Editing a nanobody against the PpiC domain of SurA

The surface covered by this nanobody lay on the PpiC domain of the chaperone SurA from Alkalilimnicola ehrlichii. It was made largely of loops, with parts of neighbouring helices and strands, and mixed nonpolar side chains with acidic ones. All structures and outcomes here were computed, and none was confirmed by experiment.

Target sequence: VTETRARHILIRTDGDVITDEDARLRLRSLLERIEAGESFAELAEAYSEDPGSAARGGDLGWTQPGQLVPEFQGAMDALEEGQISAPFASPFGWHIVQVTD

Starting nanobody: QVQLQESGGGLVQAGGSLRLSCAASGTISSDNPMGWYRQAPGKERELVASITSGGSTRYADSVKGRFTISRDNAKNTVYLQMNSLKPEDTAVYYCAVLIDAVLPRHDDTAYWGQGTQVTVSS

Modelled complex:
Amino acid sequence: VTETRARHILIRTDGDVITDEDARLRLRSLLERIEAGESFAELAEAYSEDPGSAARGGDLGWTQPGQLVPEFQGAMDALEEGQISAPFASPFGWHIVQVTD
Amino acid sequence: QVQLQESGGGLVQAGGSLRLSCAASGTISSDNPMGWYRQAPGKERELVASITSGGSTRYADSVKGRFTISRDNAKNTVYLQMNSLKPEDTAVYYCAVLIDAVLPRHDDTAYWGQGTQVTVSS
Repeated sequence: VTETRARHILIRTDGDVITDEDARLRLRSLLERIEAGESFAELAEAYSEDPGSAARGGDLGWTQPGQLVPEFQGAMDALEEGQISAPFASPFGWHIVQVTD
Repeated sequence: QVQLQESGGGLVQAGGSLRLSCAASGTISSDNPMGWYRQAPGKERELVASITSGGSTRYADSVKGRFTISRDNAKNTVYLQMNSLKPEDTAVYYCAVLIDAVLPRHDDTAYWGQGTQVTVSS
């Protein structure tokens, strides 16, 4: 019904370089840094492993139902505007997502 | 264009087993994760299991210990062995090749098969 604008940070585990536990820990550390006042967008530019959005501060633009894999869409649907998710998994690795509009 | 063909679905009694197969054809990198999703009537499609090209697996909590995903990269084929089936597993099961975390070209972030019905009777 409504489009949702969002941004995210991805730490990949699909290359088998780091474990799920390591990826989740890295994202929790980034969440703590954001909570302490660091910019989500700057951290996404520095650390996100999603080549499609990292240079734009993780911004996905306006998303529509059906455009995202179901587990990502589900994580976004649980958020209110401005809220940032806990780390959650997809087949690519681990994410945090924030609804920005 | 990628085409996905699921097989192996059907009707089975609770406690039984099924093995799903999904062959991918067309232009596809063996580097993409592949997975199985399911959708029960009136519910959202959900991830059941995924596997990376390197063999790392991920499972939904509801199927851990009962389902096993595997892949044959030479055949571009992914399999889902489903054991100890429960009526709650009844759904259309969809194979997917997962392309990108972002939205390529206004389509879904994955290629999807047509689905295969799994029905588990009590």

Numbering runs sequentially along each chain and follows no antibody scheme. At the start, binder Pro33, Leu47, Ser50 and Leu98 gathered around the target's Pro91-Phe92 loop, while framework Tyr37 met target Pro70 and Glu71. In CDR2, Ser56 hydrogen bonded to target Asp16, and Arg58 formed a salt bridge with target Asp20. Each trial was built on and compared with the best design so far, called the template, and only improvements were carried forward.

With Ile99Arg, Ala101Phe and Leu103Ser in CDR3, trial 1 was predicted to bind more strongly than the starting design. Binder Ala101 had only grazed the target, whereas Phe101 packed against target His8, Asp50, Phe72, Phe92 and His95. Arg99 stayed marginal, Ser103 made no lasting contact, and binder Asp100 no longer sat near the like charge of target Asp50. A ring filling an aromatic pocket was the likeliest explanation, although no edit was tested alone. All three entered the template.

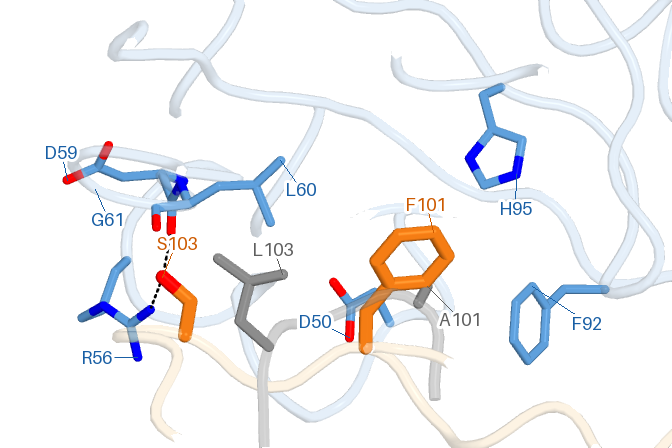
Ala101Phe and Leu103Ser, with old side chains in gray, new ones in orange, and target residues including Asp50, Phe92 and His95 in blue. Each close-up shows one of several predicted models, with close polar atoms joined by dashes; only those that persist from model to model count as bonds in the text.

Trial 2 put Thr52Leu, Gly55Ala and Asp108Asn on the binder, and predicted binding went down against the template. In CDR2, Leu52 lost the threonine's contact with target Asp14, position 55 stayed out of contact, and Ser56 lost its hydrogen bond to target Asp16. In CDR3, Asn108 gained packing against target Gln67, apparently too little to compensate. A small polar residue may suit the target's acidic loop better than leucine does.

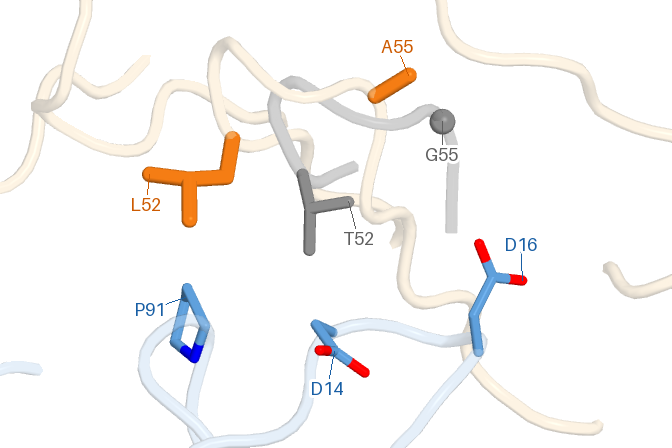
Thr52Leu and Gly55Ala with target Asp14, Asp16 and Pro91.

The trial 3 variant, Pro33Thr with Phe101Ile and Arg105Ser, showed a large loss of predicted affinity. In CDR1, Pro33 had rested on target Pro91 and Phe92, but threonine only brushed Pro91. Ile101 kept target Asp50 and Phe92 while losing His8, Phe72 and His95, and binder position 105 remained peripheral. Thinner packing at both 33 and 101 probably contributed.

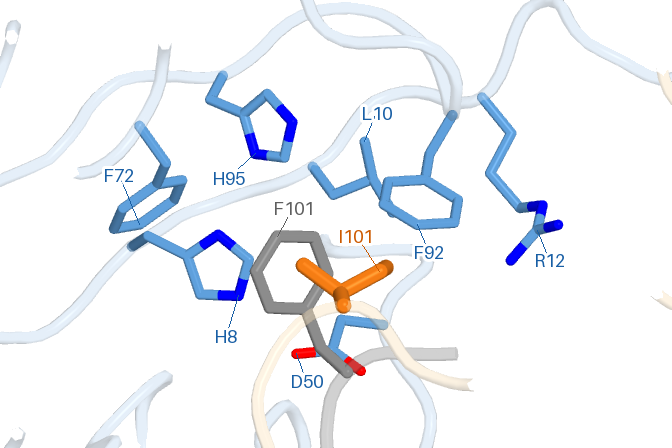
Phe101Ile with target residues including His8, Phe72, Phe92 and His95.

Predicted affinity following Arg99Lys, Asp100Glu and Val102Asp in trial 4 stayed about level with the template. Glu100 reached a salt bridge with target Arg12 that the shorter aspartate had not made, while its CDR3 neighbours Lys99 and Asp102 hardly met the target. Salt bridges often repay little more than the cost of shedding water, which may have applied here. The template stayed unchanged.

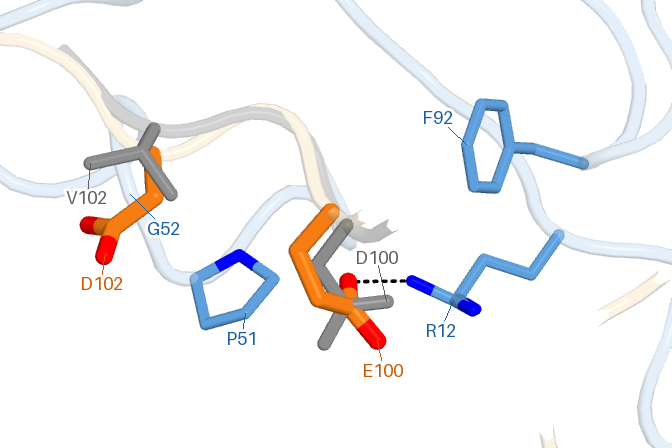
Val102Asp and Asp100Glu with target Arg12, Pro51, Gly52 and Phe92.

In trial 5, Thr52Phe and Leu98Val seemed to hurt modelled binding badly. Binder Thr52 had lain against target Asp14, and Leu98 against Pro91 and Phe92. The variant could not be placed reliably, so its contacts were unknown. Phenylalanine may have crowded the acidic loop, or valine may have been too short to replace leucine.

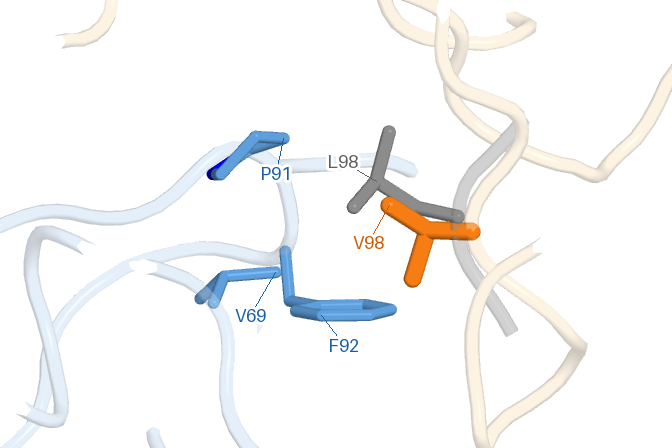
Leu98Val, overlaid on the template's pose, with target Val69, Pro91 and Phe92.

With Arg99Pro and Asp107Leu in place, predicted binding in trial 6 was far weaker than the template's. No dependable pose emerged, and the old contacts explained little, since binder Arg99 had only skimmed target Phe92 and Asp107 had no regular partner. Proline restricts the backbone and could have distorted CDR3.

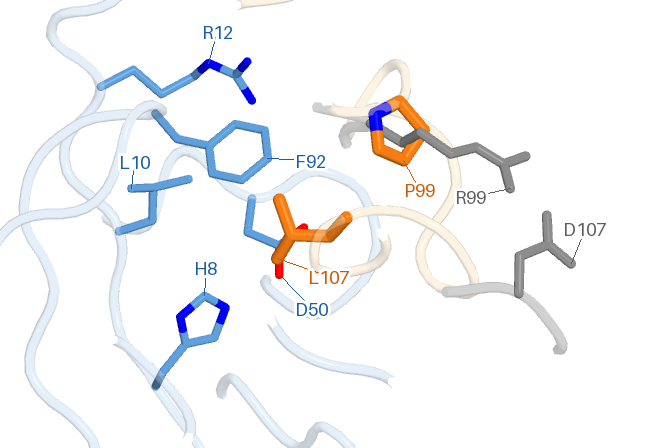
Asp107Leu and Arg99Pro, overlaid on the template's pose, with target residues including Arg12, Asp50 and Phe92.

Trial 7 put His106Tyr and Thr109Phe on the binder, and predicted binding went up. His106 had scarcely reached target Gln67, but Tyr106 made a backbone-to-backbone hydrogen bond with it and lay along Gln67 through Pro70. Binder position 109 went from contacting target Leu68 and Val69 to contacting Val69 and Phe92. The larger CDR3 rings plausibly covered more of this mostly nonpolar stretch, and both were kept.

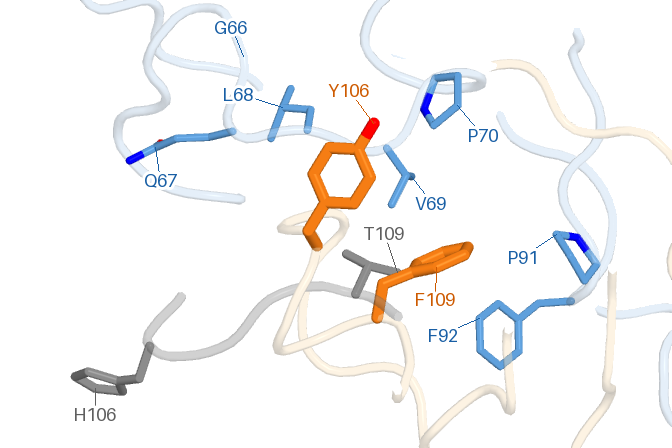
Thr109Phe and His106Tyr with target Gly66 through Pro70, Pro91 and Phe92.

The trial 8 variant, Arg99Asn with Phe101Leu and Arg105Asn, gave a large loss in predicted affinity. Leu101 held on to target Asp50 and Phe92 but let go of His8 and Phe72. Asn105 lost the arginine's hydrogen bonds to the backbone of target Leu60 and Trp62, position 99 stayed marginal, and the binder shifted. An underfilled pocket and the missing bonds could both have mattered.

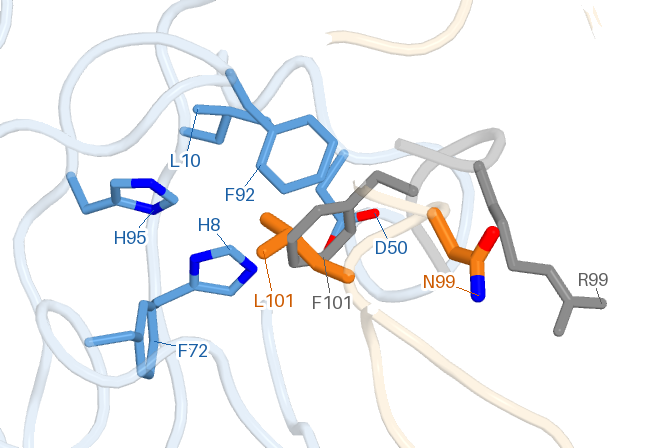
Phe101Leu and Arg99Asn with target residues including His8, Asp50, Phe72 and Phe92.

Predicted affinity following Ser50Thr, Ser56Thr and Tyr106His in trial 9 fell far below the template's. Binder Ser50 had touched target Pro91, Ser56 had bonded to Asp16, and Tyr106 had covered Gln67 through Pro70. The variant had no trustworthy placement, leaving crowding by the new CDR2 methyl groups and loss of the tyrosine's packing as possible causes.

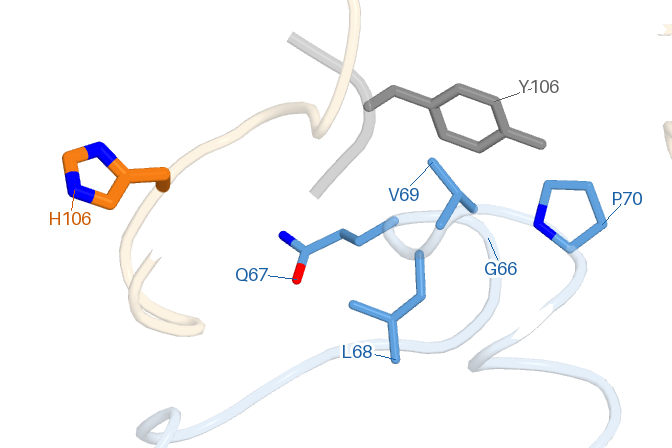
Tyr106His, overlaid on the template's pose, with target Gly66 through Pro70.

In trial 10, Arg58Gly and Phe101Glu appeared to do severe harm to predicted binding. Glycine removed the side chain that had linked CDR2 to target Thr13, Asp20, Ala89 and the Ser90 backbone. Glutamate introduced a negative charge where the ring had sat among aromatic residues and beside target Asp50. Either could explain why the variant found no convincing pose.

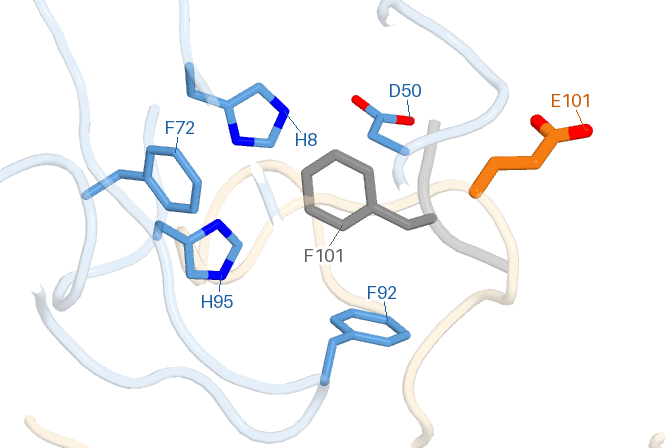
Phe101Glu, overlaid on the template's pose, with target His8, Asp50, Phe72, Phe92 and His95.

With Leu98Arg and Phe101Ile in place, trial 11 was predicted to bind far more weakly than the template. Both original CDR3 residues had leaned on target Phe92, and their replacements could not be located with confidence. A charge probably suited the nonpolar Pro91-Phe92 patch poorly, and isoleucine had already made fewer pocket contacts in trial 3.

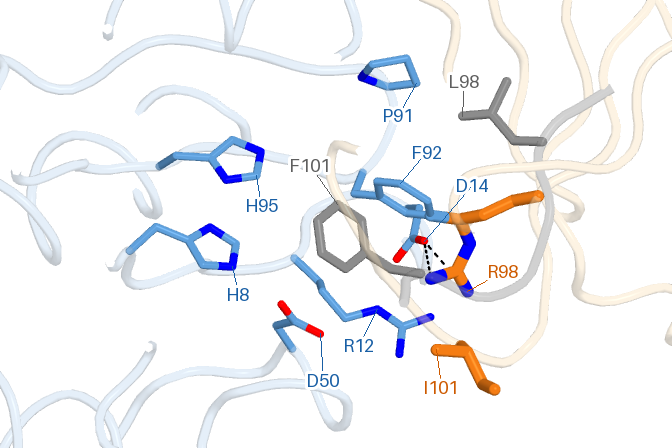
Phe101Ile and Leu98Arg with target residues including His8, Pro91, Phe92 and His95.

Trial 12 put Pro104Arg and Tyr106Gly on the binder, and predicted binding rose above the template's. Pro104 had packed against target Leu60, Leu68 and Phe72 and shared a backbone hydrogen bond with Val69. Arg104 instead formed a salt bridge with target Asp50 and bonded to the Gly52 backbone. Gly106 gave up the tyrosine's contacts, while binder Ser103 and Phe109 picked up target Gln67.

CDR3 appeared to have rearranged, perhaps helped by glycine's flexibility. Binder Phe101 now also reached target Leu60, Leu68 and Val69 and supplied the backbone bond to Val69, while Ser103 supplied the one to Gln67. Losing the tyrosine was probably affordable because other residues took over its role. Both edits were kept.

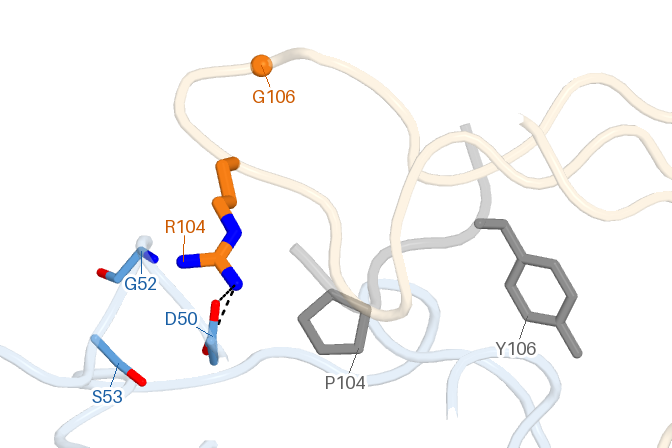
Pro104Arg and Tyr106Gly, with the earlier binder overlaid on the new pose, beside target Asp50, Gly52 and Ser53.

The trial 13 variant, Leu98Gly with Asp100Gln and Ser103Ala, suffered a large loss of predicted affinity. Its pose was uncertain. Binder Asp100 had been peripheral, and alanine could in principle have kept Ser103's backbone bond to target Gln67. That made stripping Leu98 from target Pro91 and Phe92 the leading suspect, though an unproven one.

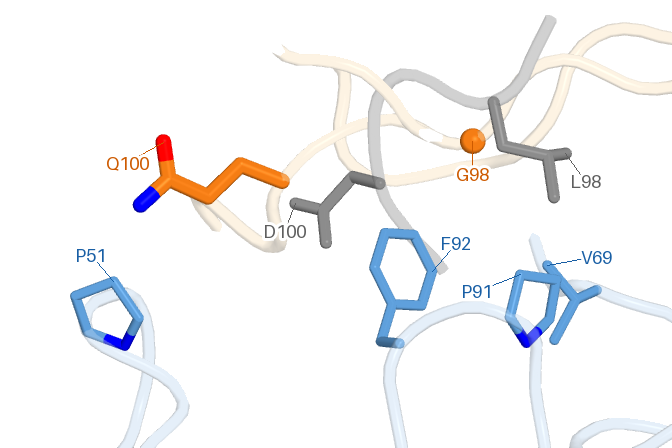
Asp100Gln and Leu98Gly with target Pro51, Val69, Pro91 and Phe92.

Computed affinity following Gly54Ala and Phe101Leu in trial 14 dropped steeply from the template's. Position 54 in CDR2 only grazed target Asp16 before and after. Leu101 touched target Leu10, Asp50 and Phe92 but lost the rest of the ring's partners and the backbone bond to Val69. This again suggested that hydrophobicity alone could not replace a broad, flat ring, although alanine may also have strained CDR2.

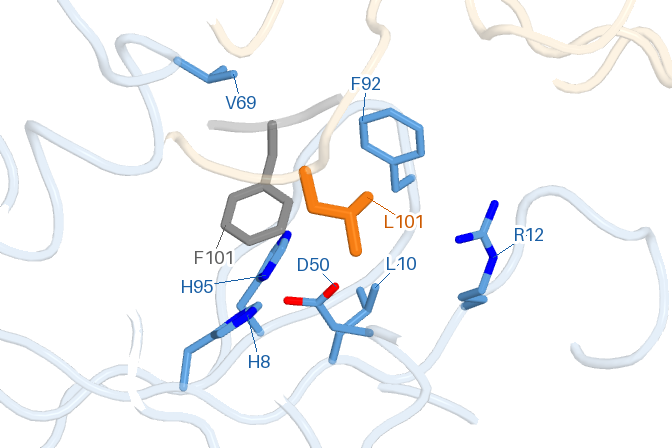
Phe101Leu with target residues including Leu10, Asp50, Val69 and Phe92.

In trial 15, Ser50Thr and Gly54Asp looked very damaging to predicted binding. No reliable complex was available to inspect. Threonine may have been too bulky where binder Ser50 met target Pro91, as suspected in trial 9, and Asp54 would have brought a like charge toward target Asp16.

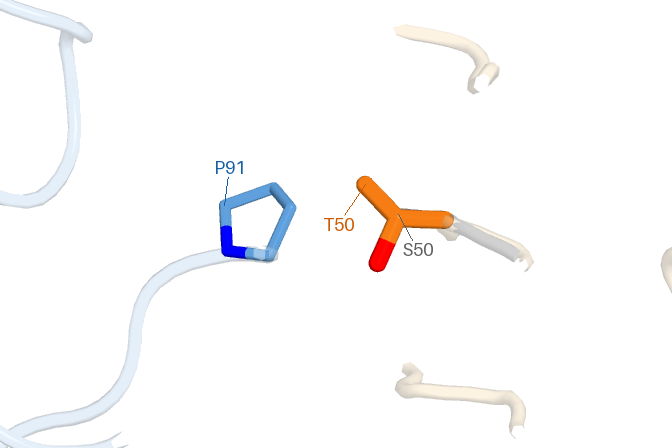
Ser50Thr, overlaid on the template's pose, with target Pro91.

With Ser50Gly, Arg58Phe and Phe109Leu in place, expected binding in trial 16 was far weaker than the template's. The new contacts could not be assigned. Glycine offered no side chain to target Pro91, phenylalanine could not reproduce Arg58's salt bridge and hydrogen bonds, and leucine had less surface for target Gln67 through Pro70. Any of these could have contributed.

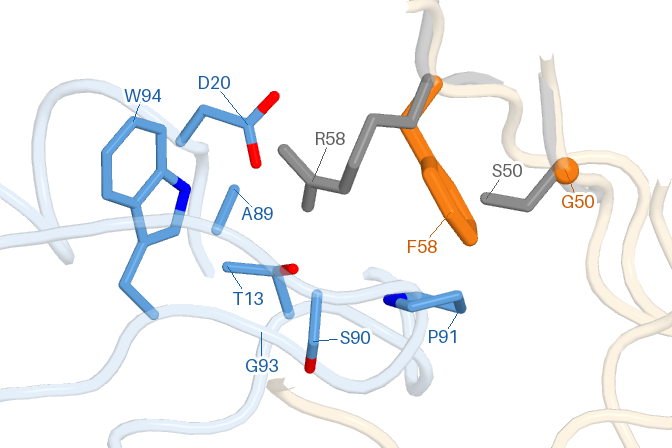
Arg58Phe and Ser50Gly, overlaid on the template's pose, with target residues including Thr13, Asp20, Ser90 and Pro91.

The trial 17 variant, Arg58Tyr with Phe101Ala, brought a large loss in predicted affinity. It had no well-defined pose. Tyrosine lacked the charge that had paired with target Asp20, and alanine would have left the aromatic pocket mostly empty, so two anchors were probably weakened together.

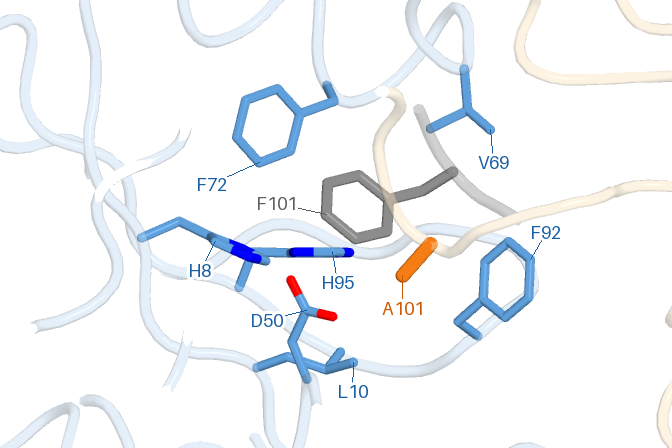
Phe101Ala with target residues including His8, Val69, Phe72, Phe92 and His95.

The best design overall came from trial 12 and was predicted to bind far better than the start, with a confidently modelled interface. It carried Ile99Arg, Ala101Phe, Leu103Ser, Pro104Arg, His106Gly and Thr109Phe, all in CDR3.

Final nanobody: QVQLQESGGGLVQAGGSLRLSCAASGTISSDNPMGWYRQAPGKERELVASITSGGSTRYADSVKGRFTISRDNAKNTVYLQMNSLKPEDTAVYYCAVLRDFVSRRGDDFAYWGQGTQVTVSS

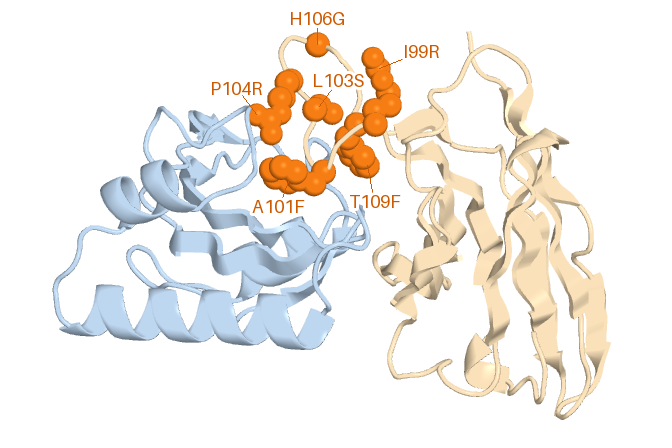
The whole final complex, with the target in pale blue, the binder in pale orange, and side chains that differ from the start as orange spheres.

The predictions favored an aromatic ring at binder position 101, seated among target His8, Phe72, Phe92 and His95, and another at 109 along target Gln67 through Pro70. They also favored a positive residue at 104 near target Asp50, together with glycine at 106, in a loop able to pair its backbone with target Gln67 and Val69. Because edits always came in groups, these individual preferences remained inferences.

Elsewhere, the favored designs kept nonpolar Pro33 and Leu98 and a small Ser50 against the target's Pro91-Phe92 loop, with framework Tyr37 and Leu47 on target Glu71. They retained small polar residues at 52 and 56 beside target Asp14 and Asp16, and Arg58 facing target Asp20. The changes to avoid in the binder, judging by the predictions, were an aliphatic or acidic residue at 101, a shorter or charged one at 98, loss of the arginine at 58, and extra bulk at 50 or 52.